# Reading the mutations in a minibinder against eIF2D

The target is eukaryotic translation initiation factor 2D from Schizaphis graminum, possibly a single domain of it: MHRTEISVLNTDTKKNLKKKINNIEMTVNNRSGNKKVTLVNNLELYGVDVLKFSKECQHGVAASTTINDIPNAQNRQVQIQGSQVPFVYKLLTDQYKIPAKFIRGHETYIKKQKK

The starting design is a 65-residue minibinder: MKSKAEIIKEEITDRIWAIFMFIIDYLNNKDDPLEQFIFILKRMFILLKSLIEEYIKALKKEKQQ

Predicted structure:
């Protein structure tokens, strides 16, 4: 009964008042057991053409790529076979000149590799 | 069901909002390099222009039925 009181006050109201641009998100997920994929979100918000970006990744890491649609939106997700965060991060910061403060997922990946 | 033109219009609105927030972020964090800001901003407008062109094409097709 009282679980609802805390959730409503903290989540629904505060999420609707965001006042800054969303970060580019890089995530590595497991697919079909031990196979991995890299997901990259919010590229188009930073002026990145996802068709061009997808081809650059495909050729750069020699892996298949897919562009995933989000229903009722043009904010698409790029999916790359394998664990490709270092390549994606370098492409975004070097070629696309996107500051690290707008990119999430690199620190999490680096910490995991040190352990 | 939303038409193709309505979907594109909503994305244009989201892109305009993103450009606005990006500019506000720069104005509030003047340590960021101007050349990097302009480079990204130009790219955001290039994609916005392309999206507006697609919107106009979608409207013309709906008018022709």

The binder lays two helices across a site built from target helices and loops. The target offers nonpolar side chains at I21, L45, Y46, V48, Y96, I98 and F102, mixed with acidic residues (E44, D49, D69), lysines (K19, K20, K97, K101) and a polar loop around Q74. All structures and binding effects here come from a model, so experiments might tell a different story. Each mutant is made from, and compared with, the best design so far, called the parent sequence. Mutations always refer to binder residues.

1. What does F22→H do in the binder's first helix? Prediction: it is harmless, scoring about level with the parent sequence. F22 rests against target F102, whereas the more polar histidine only grazes target L45, and the binder sits in a different pose. A similar outcome can therefore hide a changed interface. The parent sequence keeps F22.

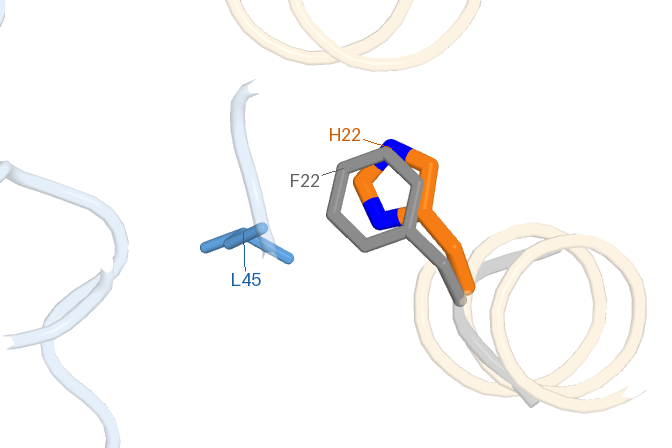
F22→H near target L45, with the old binder overlaid on the mutant's pose; close-ups show old side chains in gray, new ones in orange and target residues in blue. In every panel, a dashed line is a polar contact in that particular model; the text counts only contacts that most of the models share.

2. How does R15→K, an exchange of positive side chains in the first helix, fare? Prediction: the mutant scores below the parent sequence. R15 lies against target E44 and forms a salt bridge with it, while the lysine version cannot be placed reliably on the target. Charge alone seems insufficient, and arginine's longer reach or broad, flat tip may matter.

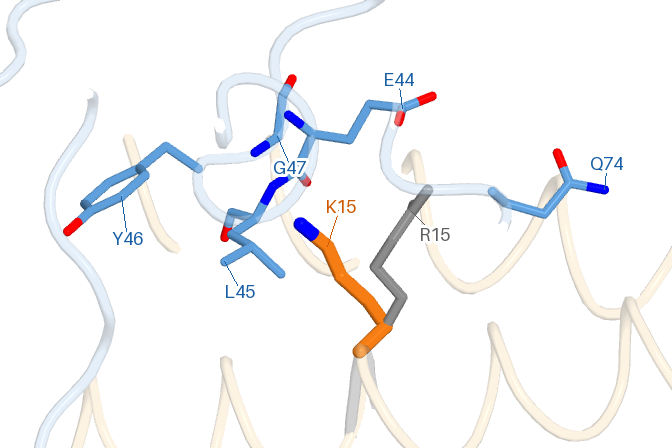
R15→K, overlaid on the parent pose, with target E44, L45 and Q74.

3. What happens with F22→H/I40→L, one mutation in each helix? Prediction: the pair is harmful. In the parent sequence, F22 meets target F102 and I40 meets target I98; the mutant has no dependable pose. Since histidine alone is tolerated, suspicion falls on leucine's different branching or on the combination, but I40→L is not tested alone.

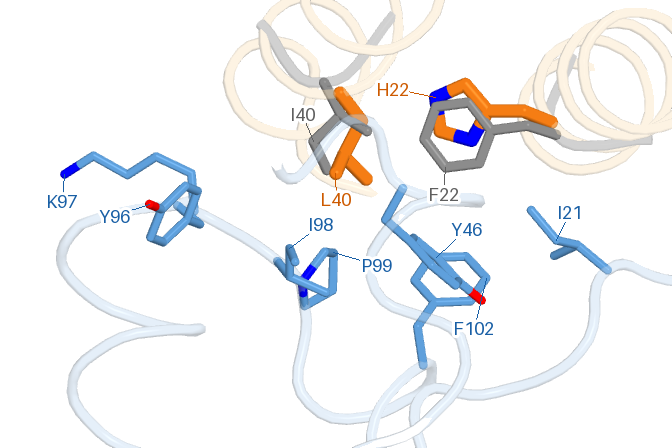
F22→H/I40→L, overlaid on the parent pose, with target residues including I98 and F102.

4. What about E11→Y/R43→A, which replaces a charged residue in each helix? Prediction: modelled affinity decreases. E11 touches target Q74, while R43 lies against target G47 and Y96 and hydrogen-bonds to the target backbone at Y46, G47 and Y96. The mutant's placement is uncertain. An alanine side chain cannot make those bonds, although the tyrosine may also contribute to the loss.

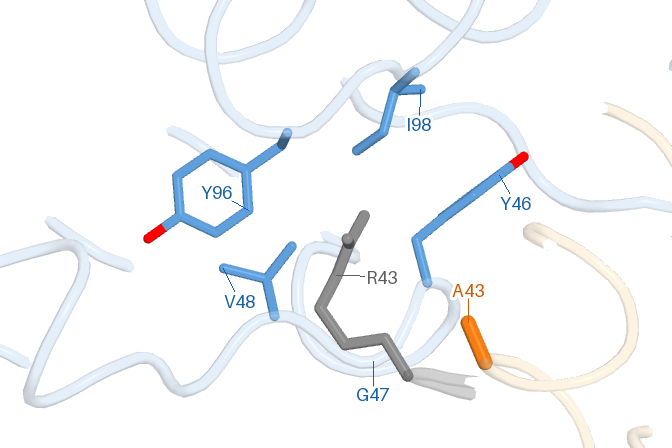
R43→A with target Y46, G47, V48, Y96 and I98.

5. How does R43→T, in the second helix, behave as a single mutation? Prediction: it scores below the parent sequence. No clear binding arrangement emerges. Threonine can donate a hydrogen bond, but it is probably too short to reach the target backbone at Y46, G47 and Y96, two separate stretches of chain that arginine engages together.

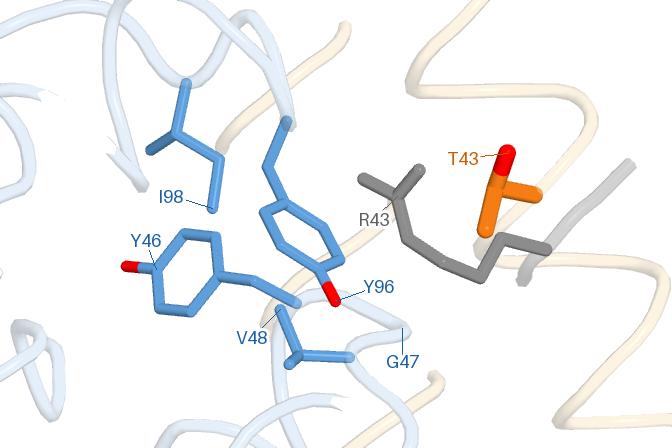
R43→T with target residues including Y46, G47 and Y96.

6. What follows from R43→I, a nonpolar residue at the same position? Prediction: it is harmful. Isoleucine could in principle replace some of arginine's packing against target G47 and Y96, yet the mutant finds no convincing pose. Its side chain has no hydrogen-bond donor, which suggests that a greasy contact is not enough here.

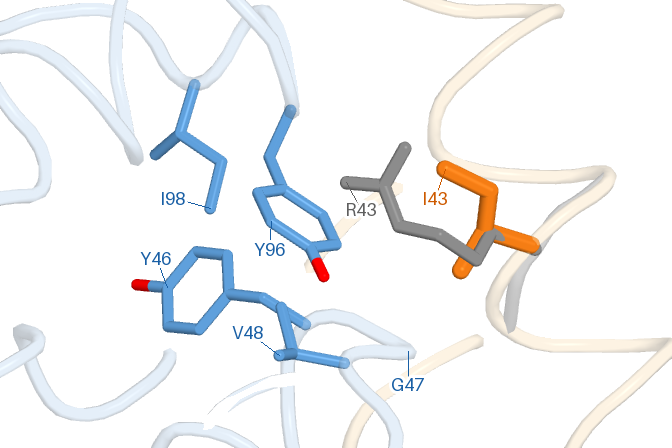
R43→I, overlaid on the parent pose, with target Y46, G47 and Y96.

7. What is the effect of I40→W in the second helix? Prediction: expected affinity decreases. I40 makes a compact hydrophobic contact with target I98, and with tryptophan the complex is no longer well defined. The large ring may not fit the space between binder and target, so I40 stays.

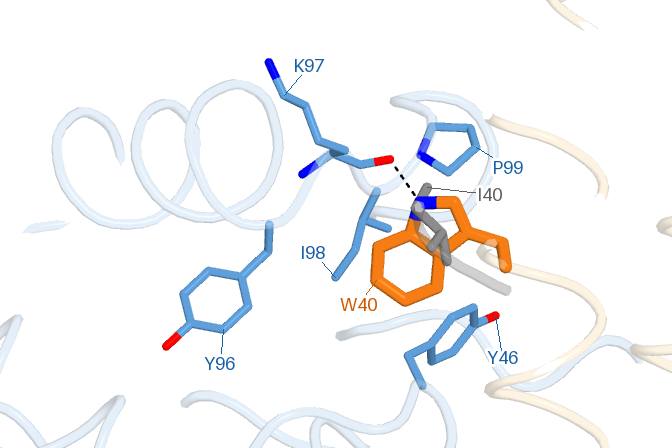
I40→W with target Y46, Y96, K97, I98 and P99.

8. And what does tryptophan do one turn along, in R43→W? Prediction: the mutant scores below the parent sequence. Tryptophan offers bulk and one hydrogen-bond donor, but yields no reliable pose. Small polar, aliphatic and aromatic replacements all fall short, plausibly because none has both the reach and the multiple donors that arginine presents to target Y46, G47 and Y96.

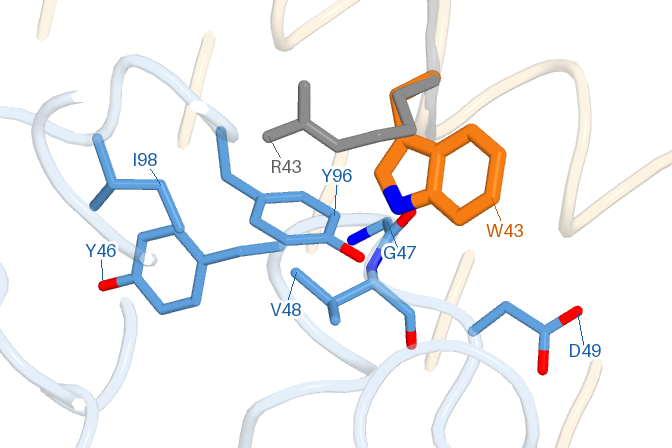
R43→W, overlaid on the parent pose, with target Y46, G47, D49 and Y96.

9. What comes of S50→K, farther along the second helix? Prediction: it is helpful, and the mutant becomes the parent sequence. Neither serine nor lysine holds a consistent target contact at this stage. Elsewhere, binder I7 gains contacts with target N72, A73 and Q74, while binder M21 loses target K20 and binder Q36 loses target P99. These scattered shifts do not clearly explain the gain.

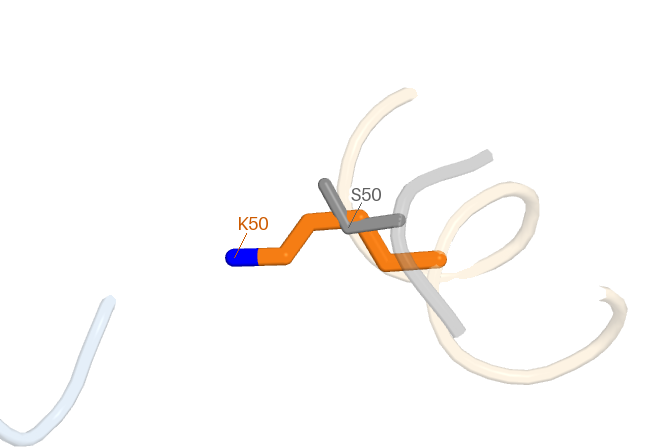
S50→K, with no target residue close enough to be drawn.

10. How does L51→I, a swap between isomers at the next position, turn out? Prediction: computed affinity decreases sharply. L51 touches target Q74, and the isoleucine mutant cannot be positioned with confidence. Isoleucine branches closer to the backbone and suits helices less well, so it may disturb either that contact or the binder's own packing.

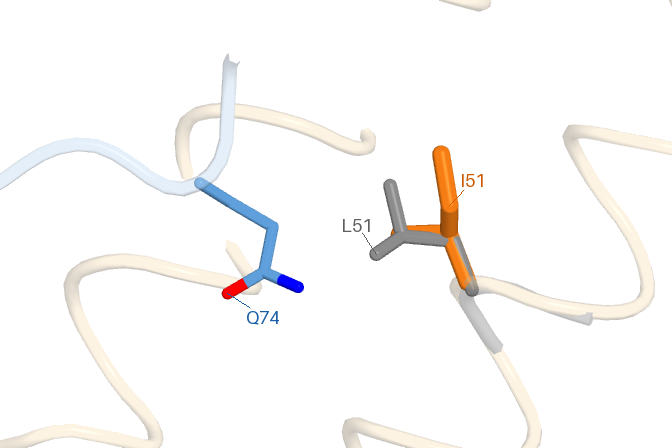
L51→I, overlaid on the parent pose, with target Q74.

11. What happens when L47→E puts an acid in the second helix? Prediction: it is harmful. L47 nestles against target E44, G47 and V48, whereas the mutant has no settled pose. Glutamate probably gives up hydrophobic packing while bringing a negative charge near target E44 and D49.

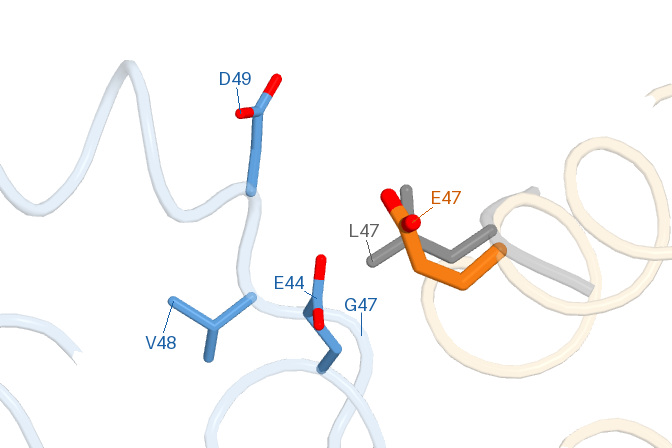
L47→E, overlaid on the parent pose, with target E44, G47, V48 and D49.

12. What does D32→L do in the loop joining the binder's helices? Prediction: the mutant scores far below the parent sequence. D32 forms a salt bridge with target K101, which leucine cannot do, and the binding arrangement becomes uncertain. The lost charge pair is a likely cause, though aspartate may also help shape the turn.

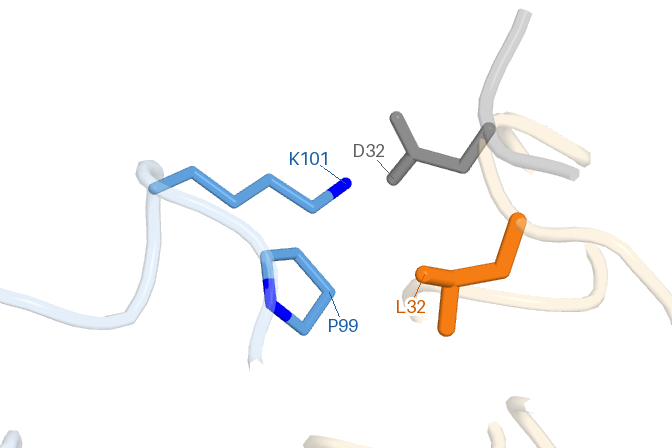
D32→L with target P99 and K101.

13. How about D25→I, late in the first helix? Prediction: it is very harmful. D25 lies against target K101 and F102 and supplies another salt bridge to K101. Isoleucine might seem a natural neighbor for the aromatic ring, but no trustworthy pose results. Together with the previous mutant, this suggests that the target lysine is best met by both aspartates.

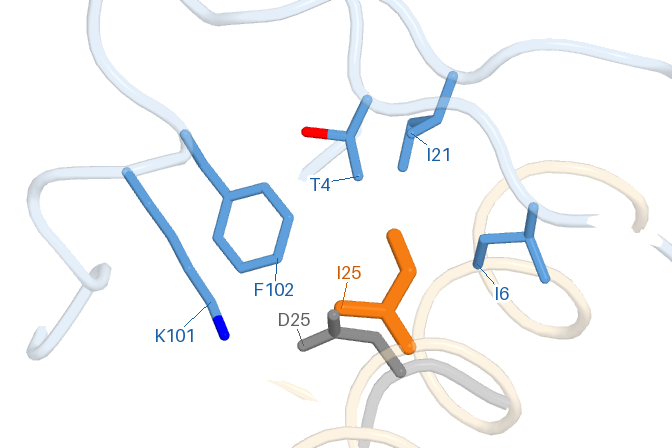
D25→I with target residues including I21, K101 and F102.

14. What results from E11→R, a charge reversal in the first helix? Prediction: modelled affinity increases greatly, and R11 joins K50 in the parent sequence. Glutamate rests against target Q74 and N75. Arginine keeps the Q74 contact, forms a salt bridge with target D69 and hydrogen-bonds to the backbone of target A73, so its charge and reach appear to suit this loop. Binder D14 also gains target Q74 and binder M21 gains target K19 and K20, while binder I7 lets go of target N72, A73 and Q74.

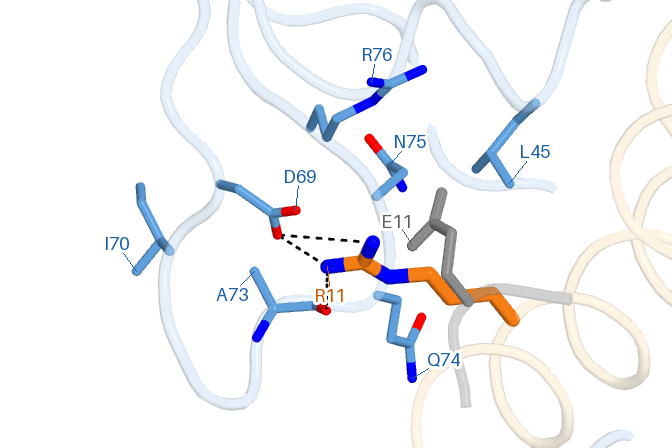
E11→R with target residues including D69, A73, Q74 and N75.

15. How does the second helix respond to the larger side chains of F39→W/I40→Y? Prediction: the mutant scores far below the parent sequence. F39 lies against target Y96 and K97, beside the contact between binder I40 and target I98. The mutant has no well-defined placement. Crowding would agree with the I40→W result, but the two mutations cannot be separated here.

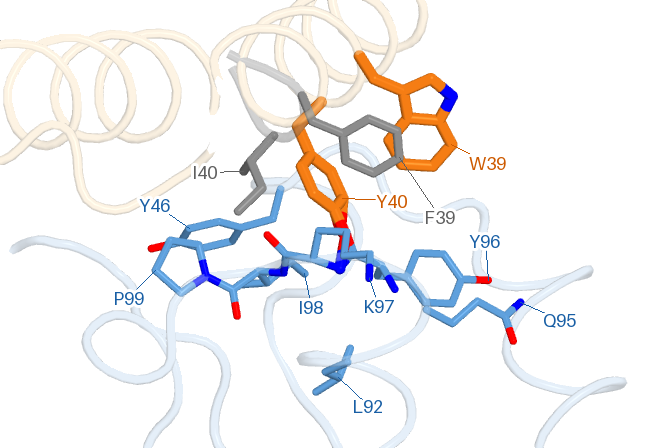
F39→W/I40→Y with target residues including Y96, K97 and I98.

16. What if the same positions take charges, as F39→R/I40→E? Prediction: expected affinity decreases steeply. The packing against target Y96, K97 and I98 gives way to an unreliable pose. Charged groups are costly to bury, so this patch probably prefers nonpolar partners, although either mutation could account for the loss.

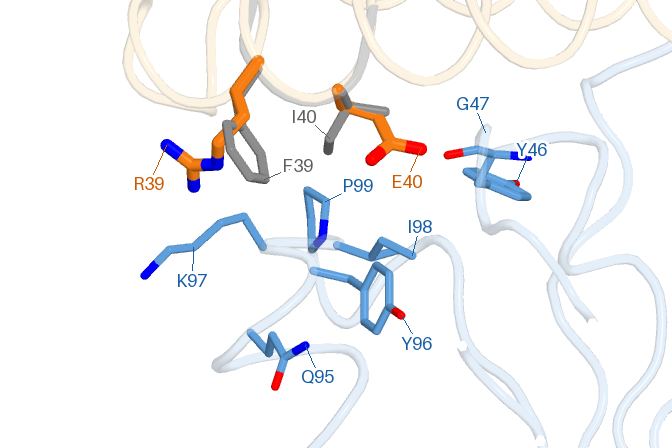
F39→R/I40→E, overlaid on the parent pose, with target Y96, K97 and I98.

17. Where does A18→L/Q36→E, with a change in each helix, land? Prediction: it scores far below the parent sequence. The small A18 sits against target I21 and L45. Q36 touches target K97 and P99 and hydrogen-bonds to the K97 backbone. The mutant's binding mode is unresolved: leucine may be too bulky, or glutamate may miss the donor of glutamine's amide, and neither idea is tested alone.

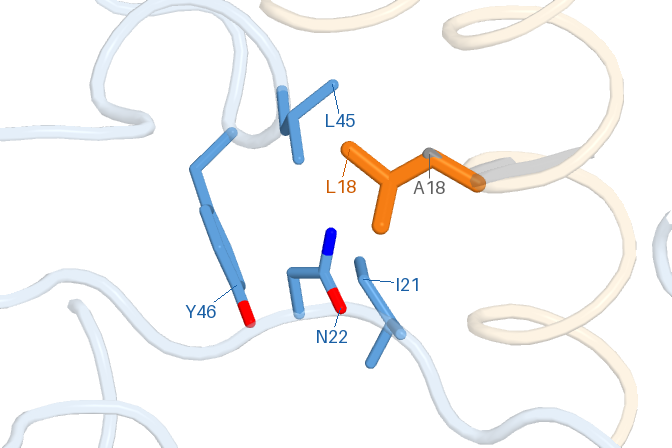
A18→L, overlaid on the parent pose, with target I21, N22, L45 and Y46.

18. What does D32→E/L47→K do, lengthening the loop's acid and adding a positive charge to the second helix? Prediction: the pair is very harmful. The binder adopts another pose, in which E32 hydrogen-bonds to target N22 in place of the salt bridge to target K101. K47 holds no lasting contact, whereas leucine touches target E44, G47, V48 and D49. Both positions lose their partners, and it is unclear which mutation drives the move.

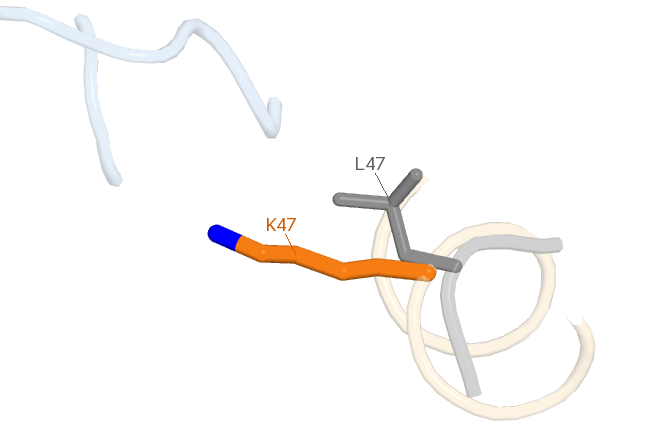
L47→K, with the old binder overlaid on the mutant's pose and no target residue close enough to be drawn.

19. How does A18→S/M21→L, on neighboring turns of the first helix, compare? Prediction: it scores above the parent sequence, and both mutations are kept. S18 retains alanine's contact with target I21 but not with L45. L21 retains methionine's contacts with target K19, K20 and I21 but not with N16. Binder R15 also loses its salt bridge to target E44, and binder W17 its contact with target N16. These losses do not explain the improvement, and neither mutation can be credited alone.

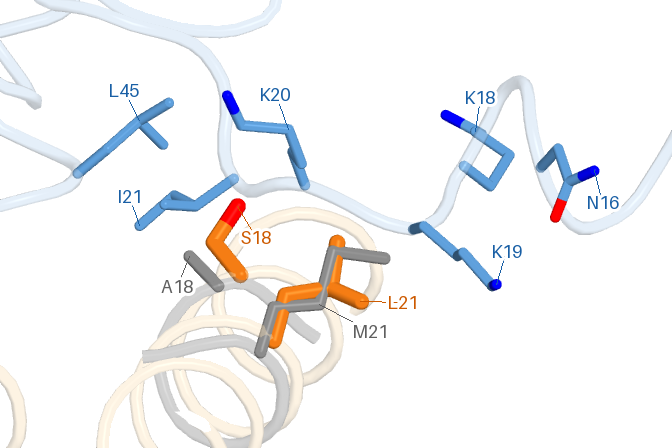
A18→S/M21→L with target residues including K19, K20, I21 and L45.

The best design overall carries E11→R/A18→S/M21→L/S50→K, scores far above the start and has a confidently predicted interface: MKSKAEIIKERITDRIWSIFLFIIDYLNNKDDPLEQFIFILKRMFILLKKLIEEYIKALKKEKQQ

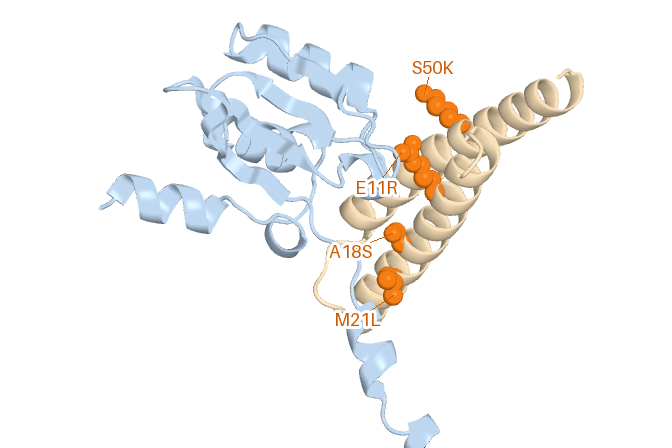
The final complex, with the target in pale blue, the binder in pale orange and the side chains of E11→R/A18→S/M21→L/S50→K as orange spheres.

Against this target, the predictions favor well-placed charges around a closely fitted nonpolar surface. Arginine at binder position 43 reaches the target backbone at Y46, G47 and Y96, and arginine at 11 engages target D69 and A73. Aspartates at 25 and 32 both pair with target K101. Position 15 prefers arginine to lysine, although in the final design it lies against target E44 and L45 without a salt bridge. Lysine at 50 pairs with target D49 in the final complex, a contact not evident when it first appears.

For packing, the predictions favor binder L47 against target G47 and V48, leucine over isoleucine at 51, and F39 and I40 along target Y96 to I98, with binder Q36 bonding to the backbone nearby. Serine at 18 together with leucine at 21 suits the surface around target I21, and binder F22 covers target F102. They argue against replacing R43, making either aspartate nonpolar, enlarging I40, or putting charge at 47 or at 39 and 40 together.